Student: What is the target?

Tutor: CcmA from Rhodospirillales, the ATP-binding protein of a heme ABC exporter. The site spans helices, loops and a little strand, mixing hydrophobic and charged residues. All structures and effects here are model predictions, untested by experiment.

Student: The target sequence is: MPFPIRGLCYGPGMGAEGFEPTTFSGTGLACRRGGHSVFAGLDFAVGSGQVLVLRGANGSGKTTLLRLMAGLANLSTGILSWDGIPIDHDPEAHGIRTRLVGHQDGVKSGLTVAENLTFAANLQGGAPEAAIQNALHRFGLGRLADLPGRVLSAGQRHRLALARLLVVPAPLWLLDEPTNALDEEAFATLSAVIADHRTKGGMVVVASHGTAPTTDAVALDLGRFTATPAPHWSDAA

The starting 72-residue minibinder is: MDDDDDDDDTPEELARRYARNPLVLEDFWDKYPDDEDGSILRSFLRQLKKIPPSDRPPSLVRFIKLFEKKLR

In silico complex, binder last:
Amino acid sequence: MPFPIRGLCYGPGMGAEGFEPTTFSGTGLACRRGGHSVFAGLDFAVGSGQVLVLRGANGSGKTTLLRLMAGLANLSTGILSWDGIPIDHDPEAHGIRTRLVGHQDGVKSGLTVAENLTFAANLQGGAPEAAIQNALHRFGLGRLADLPGRVLSAGQRHRLALARLLVVPAPLWLLDEPTNALDEEAFATLSAVIADHRTKGGMVVVASHGTAPTTDAVALDLGRFTATPAPHWSDAA
Amino acid sequence: MDDDDDDDDTPEELARRYARNPLVLEDFWDKYPDDEDGSILRSFLRQLKKIPPSDRPPSLVRFIKLFEKKLR
């Protein structure tokens, strides 16, 4: 007997409805740094349940591409789309569908661990206290909920940043080197969290130079889109 | 390391961008310096409040409420 869907959002302590099938894609994307083209003509697609792993040397534009995907950097070239509809058509909807965990953990030293998640959740629509506590528990921070952020180790701050993924549901996760400095237990936790997300039709784009926290990912090598060096006879002038 | 120029956004520029993409506020929050007395955060809150109430998405309304309680 199927159970009725309660309308609760994605989260560890809430019933799951799953995300509607969808595809997030980019066409003709370009990235410039210091006046130089880093990549151009970059195309990608990631559908429900898929993981796209961004590969490339440092300086290849992985972080910038994630920020373009999030709508946090201006698109001067190319189009980002949900099911063929450009994100500029409804930027608020794009923002609600997307989570970004970047290099900075965003943890405020004067807020408690639980308050850090509560403030982040309210930027995206809010979440019940149970969702906050369950996210903290999943990442091993439950006993620290009432302590100030300043007492967290660097590894615990990183876990807290990742816990934001579990609080307010979003189909698209953009993760910038999320496994950097993770111990074995935290890596396994993140891998399980990603697997659960994929099972519900979620999508992940992850920038990683090492082992990705998932199997069956599709790689996107940013090196394939670097600007072609000018011919030697031209550059030698 | 992040070498994007979005660190140059003024609070007014950030407020205009937030009305179009909720991730802008989260990104700014992540990068915003800690302070002990909340003066920098109160300046940010003041800039958000320049967005007319009729133009504030529900998430911003809730954030402003919660934020004011913490900073009082």

Each mutant is compared with the parent sequence, the best design so far. First comes M1S, where the binder's M1 only grazes target H103. Does predicted binding go down?

Tutor: No, it goes up, and M1S is carried forward. S1 has no steady contact, so the contacts do not explain the gain.

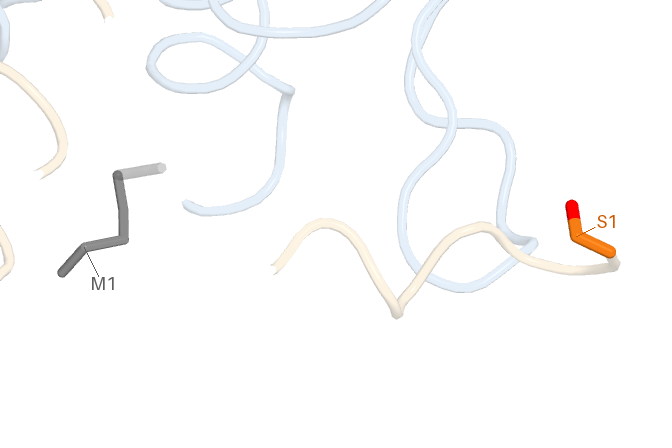
M1S, with no target residue near enough to draw; close-ups show old side chains gray, new ones orange and target residues blue. Dashes in these pictures mark polar contacts in a single prediction; the discussion ignores those that don't recur across predictions.

Student: Next are N21S and D27Y. N21 hydrogen-bonds to the target's A70 backbone; D27 salt-bridges target R67 and rests on L72. Does this mutant outperform the parent sequence?

Tutor: Yes, it is predicted to, and both are kept. The binder shifts. S21 retains the backbone bond and sits against target G71, while Y27 hydrogen-bonds to R67 and lies on L72. A small polar residue and a ring may fit this surface better, though neither can be credited separately.

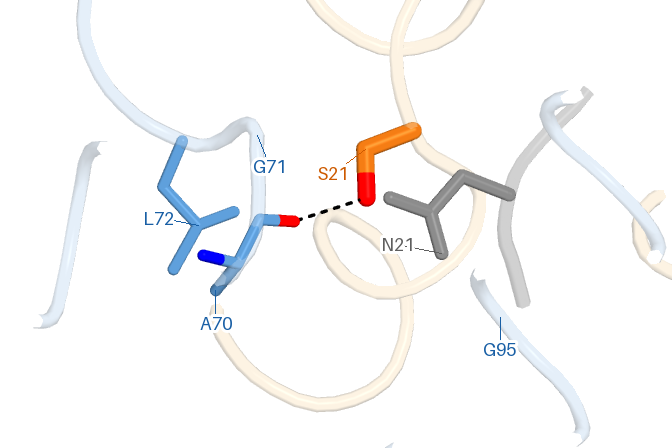
N21S beside target A70, G71, L72 and G95.

Student: Binder R62 hydrogen-bonds to the target's L123 backbone and leans on G125. Does R62Q sacrifice binding strength?

Tutor: Yes, heavily, in the prediction. Q62 finds no lasting partner and the binder moves. Glutamine probably lacks the reach.

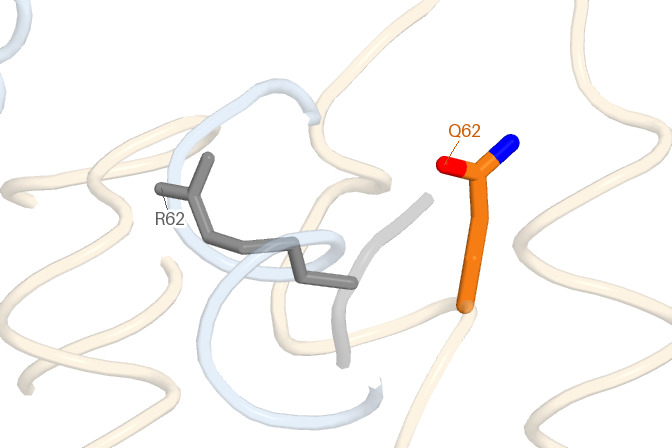
R62Q, with no target residue close enough to show.

Student: Now Y18H with S21V. Y18 hydrogen-bonds to target E92, and S21 holds A70 and G71. Does binding fall?

Tutor: Yes, predicted binding falls sharply. H18 merely brushes target G71, and V21 brushes P91. Histidine is shorter and valine has no hydroxyl, which may explain the lost bonds, but their shares are unknown.

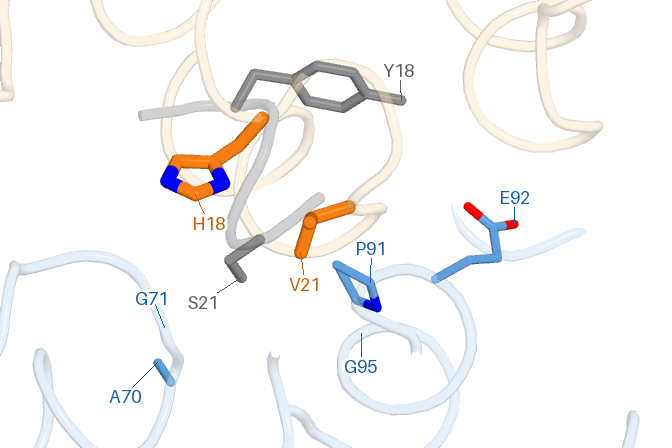
Y18H and S21V near target A70, G71, P91 and E92.

Student: What about E26M with W29F? E26 touches target L123, hydrogen-bonds to Q124 and salt-bridges R164. W29 lies against K108, F119 and L123, with a backbone bond to K108. Does the pair beat the parent sequence?

Tutor: Yes, it is predicted to bind better, and becomes the parent sequence. M26 nestles against target A120, L123 and Q124, and F29 covers F119 and L123. On this largely hydrophobic helix face, the pair's nonpolar packing probably outweighs the polar bonds surrendered.

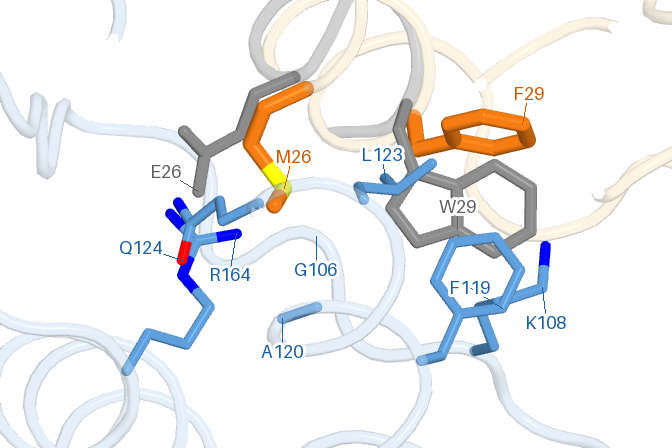
E26M and W29F among target K108, F119, A120, L123, Q124 and R164.

Student: Binder F67 rests on target F119. Does F67L cost binding strength?

Tutor: Yes, computed strength drops. L67 still meets F119, but the binder repositions. A ring probably complements that aromatic residue better.

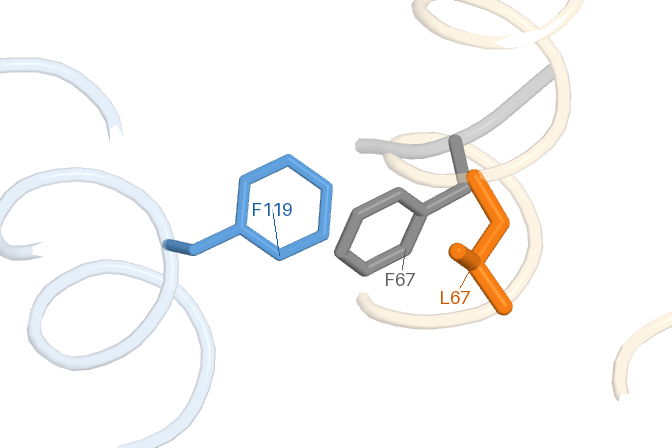
F67L against target F119.

Student: Binder R20 lies against target N74 and hydrogen-bonds to it. Does binding go down with R20K?

Tutor: Yes, it is predicted to. K20 leaves N74 and only skims target P91. The charge is unchanged, so arginine's broad, hydrogen-bonding tip is probably what matters.

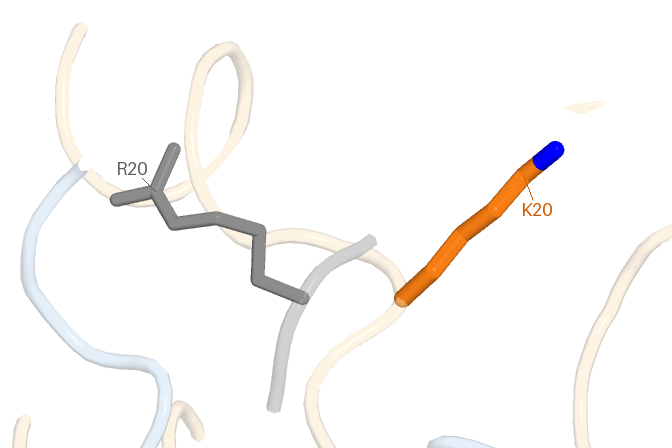
R20K, with no target residue within drawing distance.

Student: Binder K70 has no steady target contact in the parent sequence. Does K70Y outperform it?

Tutor: No, it underperforms badly in the model. Y70 reaches target K108 and L111, but the binder shifts, losing the salt bridge from its D9 to target R67 and the bond from its R17 to the L72 backbone. The new packing may come at their expense.

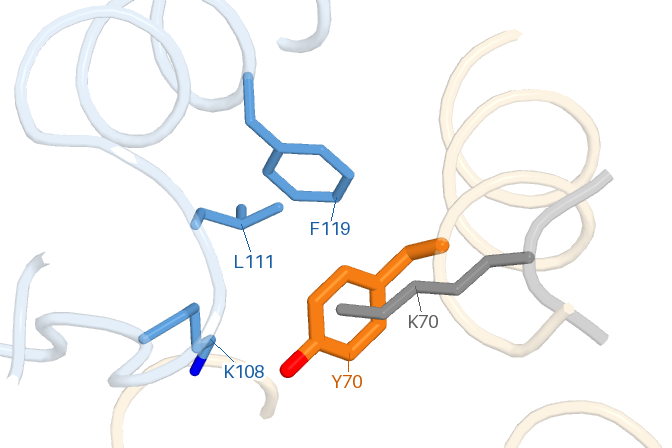
K70Y near target K108, L111 and F119.

Student: Suppose K70Y comes with D35E, where D35 also lacks a steady partner. Is strength sacrificed?

Tutor: Yes, predicted strength declines, though less than with K70Y alone. E35 reaches target S109 and Y70 again meets K108 and L111, with the same two bonds lost. The longer acid may compensate partly.

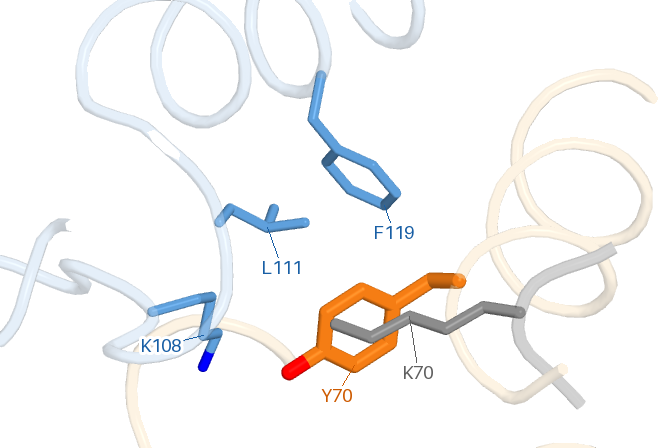
K70Y, from the mutant with D35E, near target K108, L111 and F119.

Student: Now R20K with S59A. R20 holds target N74, while S59 bonds to target E92 through both backbone and side chain. Does binding weaken?

Tutor: Yes, greatly, by prediction. The binder shifts, leaving K20 barely reaching target P91 and E92, and A59 grazing E92 and L123. This is worse than R20K alone, suggesting that the serine hydroxyl contributes.

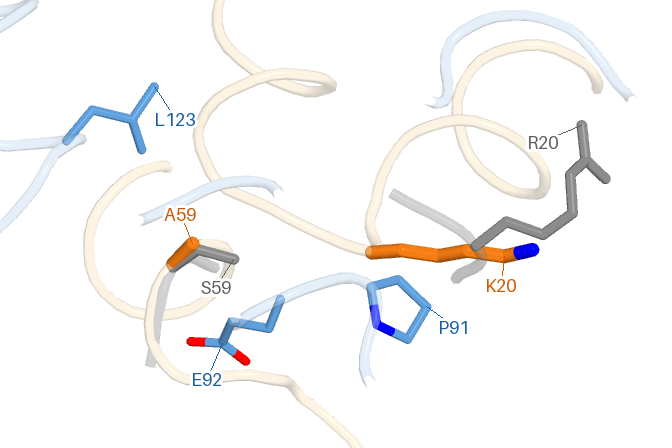
R20K and S59A near target P91, E92 and L123.

Student: Binder L23 sits against target A70, G95 and T98. Does L23E do better than the parent sequence?

Tutor: No, it is predicted to do far worse. In a shifted pose, E23 touches target T98 and R99 and hydrogen-bonds to Q124. The original niche is mostly nonpolar and probably cannot repay stripping water from a carboxylate.

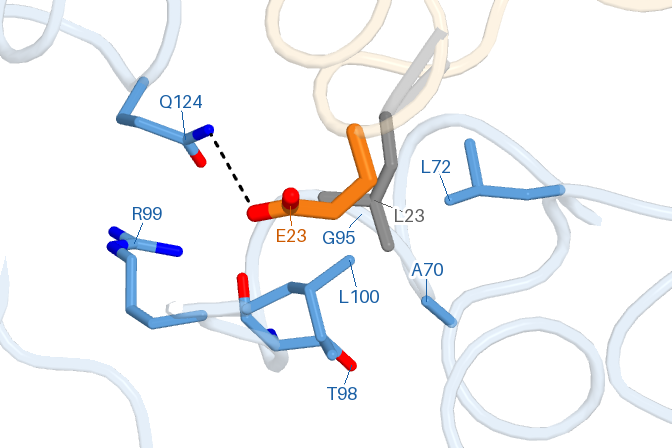
L23E among target A70, G95, T98, R99 and Q124.

Student: Next, R17K with S59A. R17 bonds to the target's L72 backbone, close to the like-charged R67; S59 holds E92. Do they give up strength?

Tutor: Yes, a great deal in the model. The binder moves, K17 has no stable contact, and A59 just brushes target E92 and L123. Both positions lose hydrogen bonds, so either could be responsible.

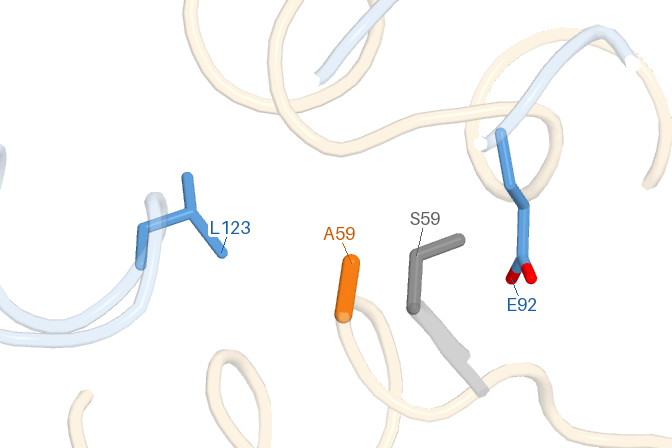
S59A, from the mutant with R17K, beside target E92 and L123.

Student: And D4E with S59A? D4 has no steady contact, and S59 has its bonds to target E92. Does binding drop?

Tutor: Yes, predicted binding drops steeply. E4 stays unengaged, A59 loses the bonds, and the pose changes. S59A is the likelier cause, although it never appears alone.

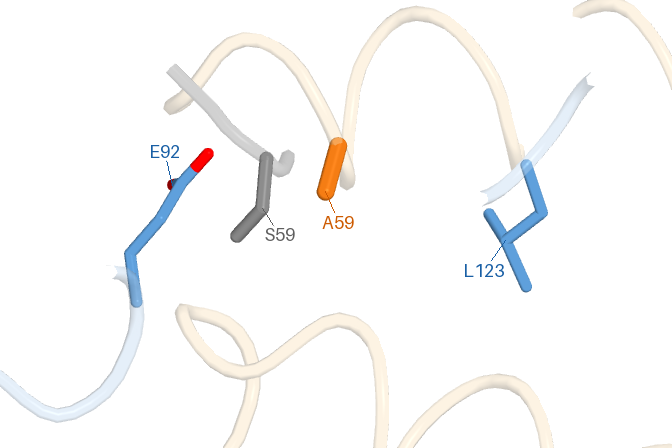
S59A, from the mutant with D4E, beside target E92 and L123.

Student: S59E alone replaces that same partner of target E92. Does it surpass the parent sequence?

Tutor: No, its predicted binding is weaker. E59 puts a negative charge beside E92, and binder Y18 and P58 lose their contacts with that residue. Repulsion probably adds to the loss of serine's bonds.

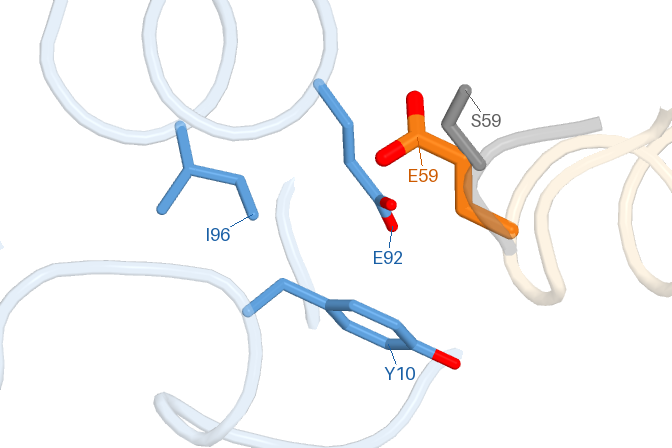
S59E near target Y10, E92 and I96.

Student: Then P33I with K70Y. P33 lies on target G106 and K108, with a backbone bond to K108; K70 is unengaged. Is strength lost?

Tutor: Yes, it is predicted to be, though less than with K70Y alone. I33 keeps only the packing on K108, Y70 meets K108 and L111, and the binder shifts. The contacts do not explain the milder loss.

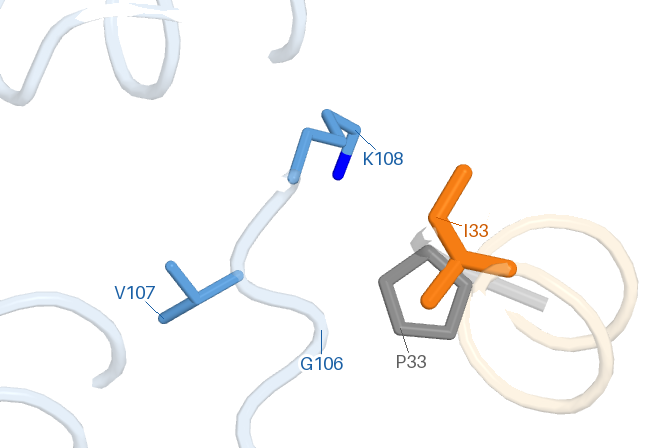
P33I, from the mutant with K70Y, beside target G106, V107 and K108.

Student: Binder D34 rests on target S109, hydrogen-bonding to its backbone and side chain. Does binding go down with D34Y?

Tutor: Yes, a long way in the prediction. Y34 makes no steady contact and the binder shifts. A bulky ring presumably cannot mimic a compact hydrogen-bond acceptor on this loop.

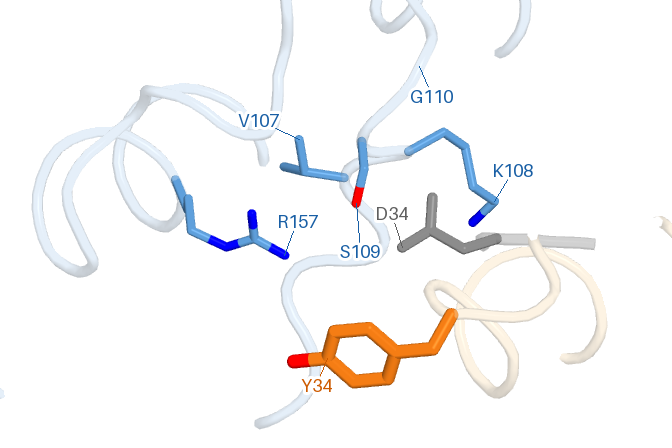
D34Y near target V107, K108, S109, G110 and R157.

Student: D4E with K70Y changes two binder residues without steady contacts. Does that outperform the parent sequence?

Tutor: No, it is predicted to fall far short. E4 remains unengaged, Y70 meets target K108 and L111, and the binder shifts. The outcome resembles K70Y alone, so D4E seems to offer no rescue.

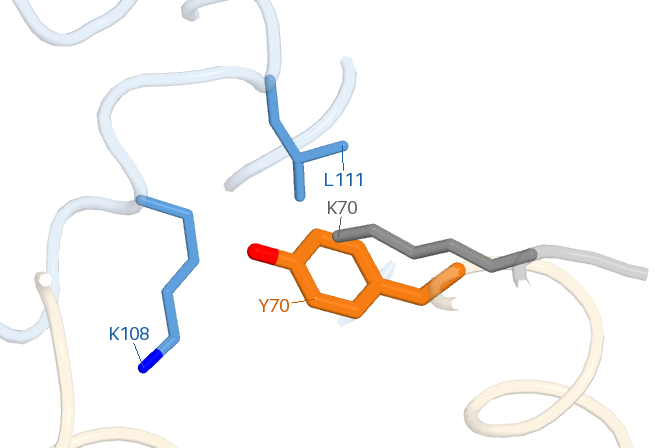
K70Y, from the mutant with D4E, beside target K108 and L111.

Student: Consider D30S with D34N. D30 touches target G106 and salt-bridges R164; D34 holds S109. Do they sacrifice strength?

Tutor: Yes, modelled strength falls. The binder shifts, and S30 only skims target Q104 and G106, while N34 keeps both bonds to S109. The missing salt bridge is a plausible cause, but is not isolated.

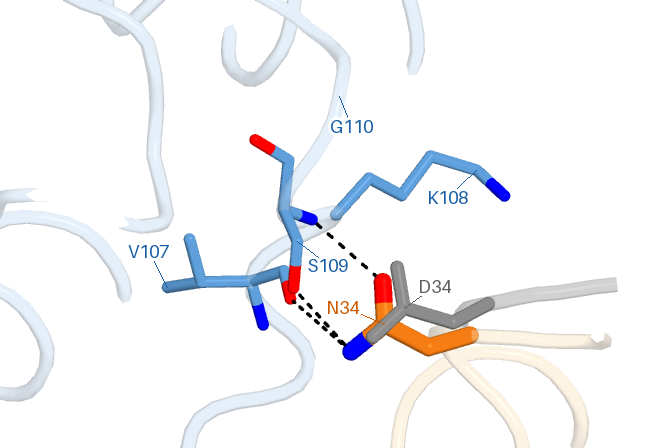
D34N, from the mutant with D30S, beside target V107, K108, S109 and G110.

Student: Which design is best overall?

Tutor: The one carrying M1S, N21S, E26M, D27Y and W29F. It is predicted to bind far better than the start, with a confidently modelled interface.

Its sequence is: SDDDDDDDDTPEELARRYARSPLVLMYFFDKYPDDEDGSILRSFLRQLKKIPPSDRPPSLVRFIKLFEKKLR

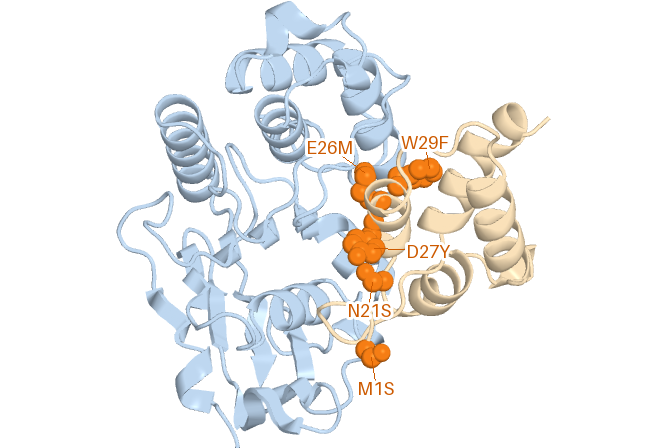
The final complex, with the target pale blue, the binder pale orange and side chains that differ from the start as orange spheres.

Student: What does this target want from a binder?

Tutor: The predictions favor a hydrophobic core of contacts: binder M26, F29 and F67 over the target helix bearing F119, A120 and L123, binder L23 against A70, G95 and T98, and binder Y27 on L72, bonding to R67.

Around that core they favor well-placed polar groups. Binder R20 and R62, and possibly R17, reach target N74 and the backbones of L123 and L72 respectively. Binder S21 bonds to target A70, Y18 and S59 to E92, D34 to S109, and D30 to R164. Support for Y18, S21, M26, Y27, F29 and D30 comes only from paired substitutions.

The predictions disfavor acids at binder positions 23 and 59, shorter replacements for those arginines, leucine at 67, and tyrosine at 34 or 70. A new contact is no guarantee of improvement, particularly when the binder shifts and gives up bonds elsewhere.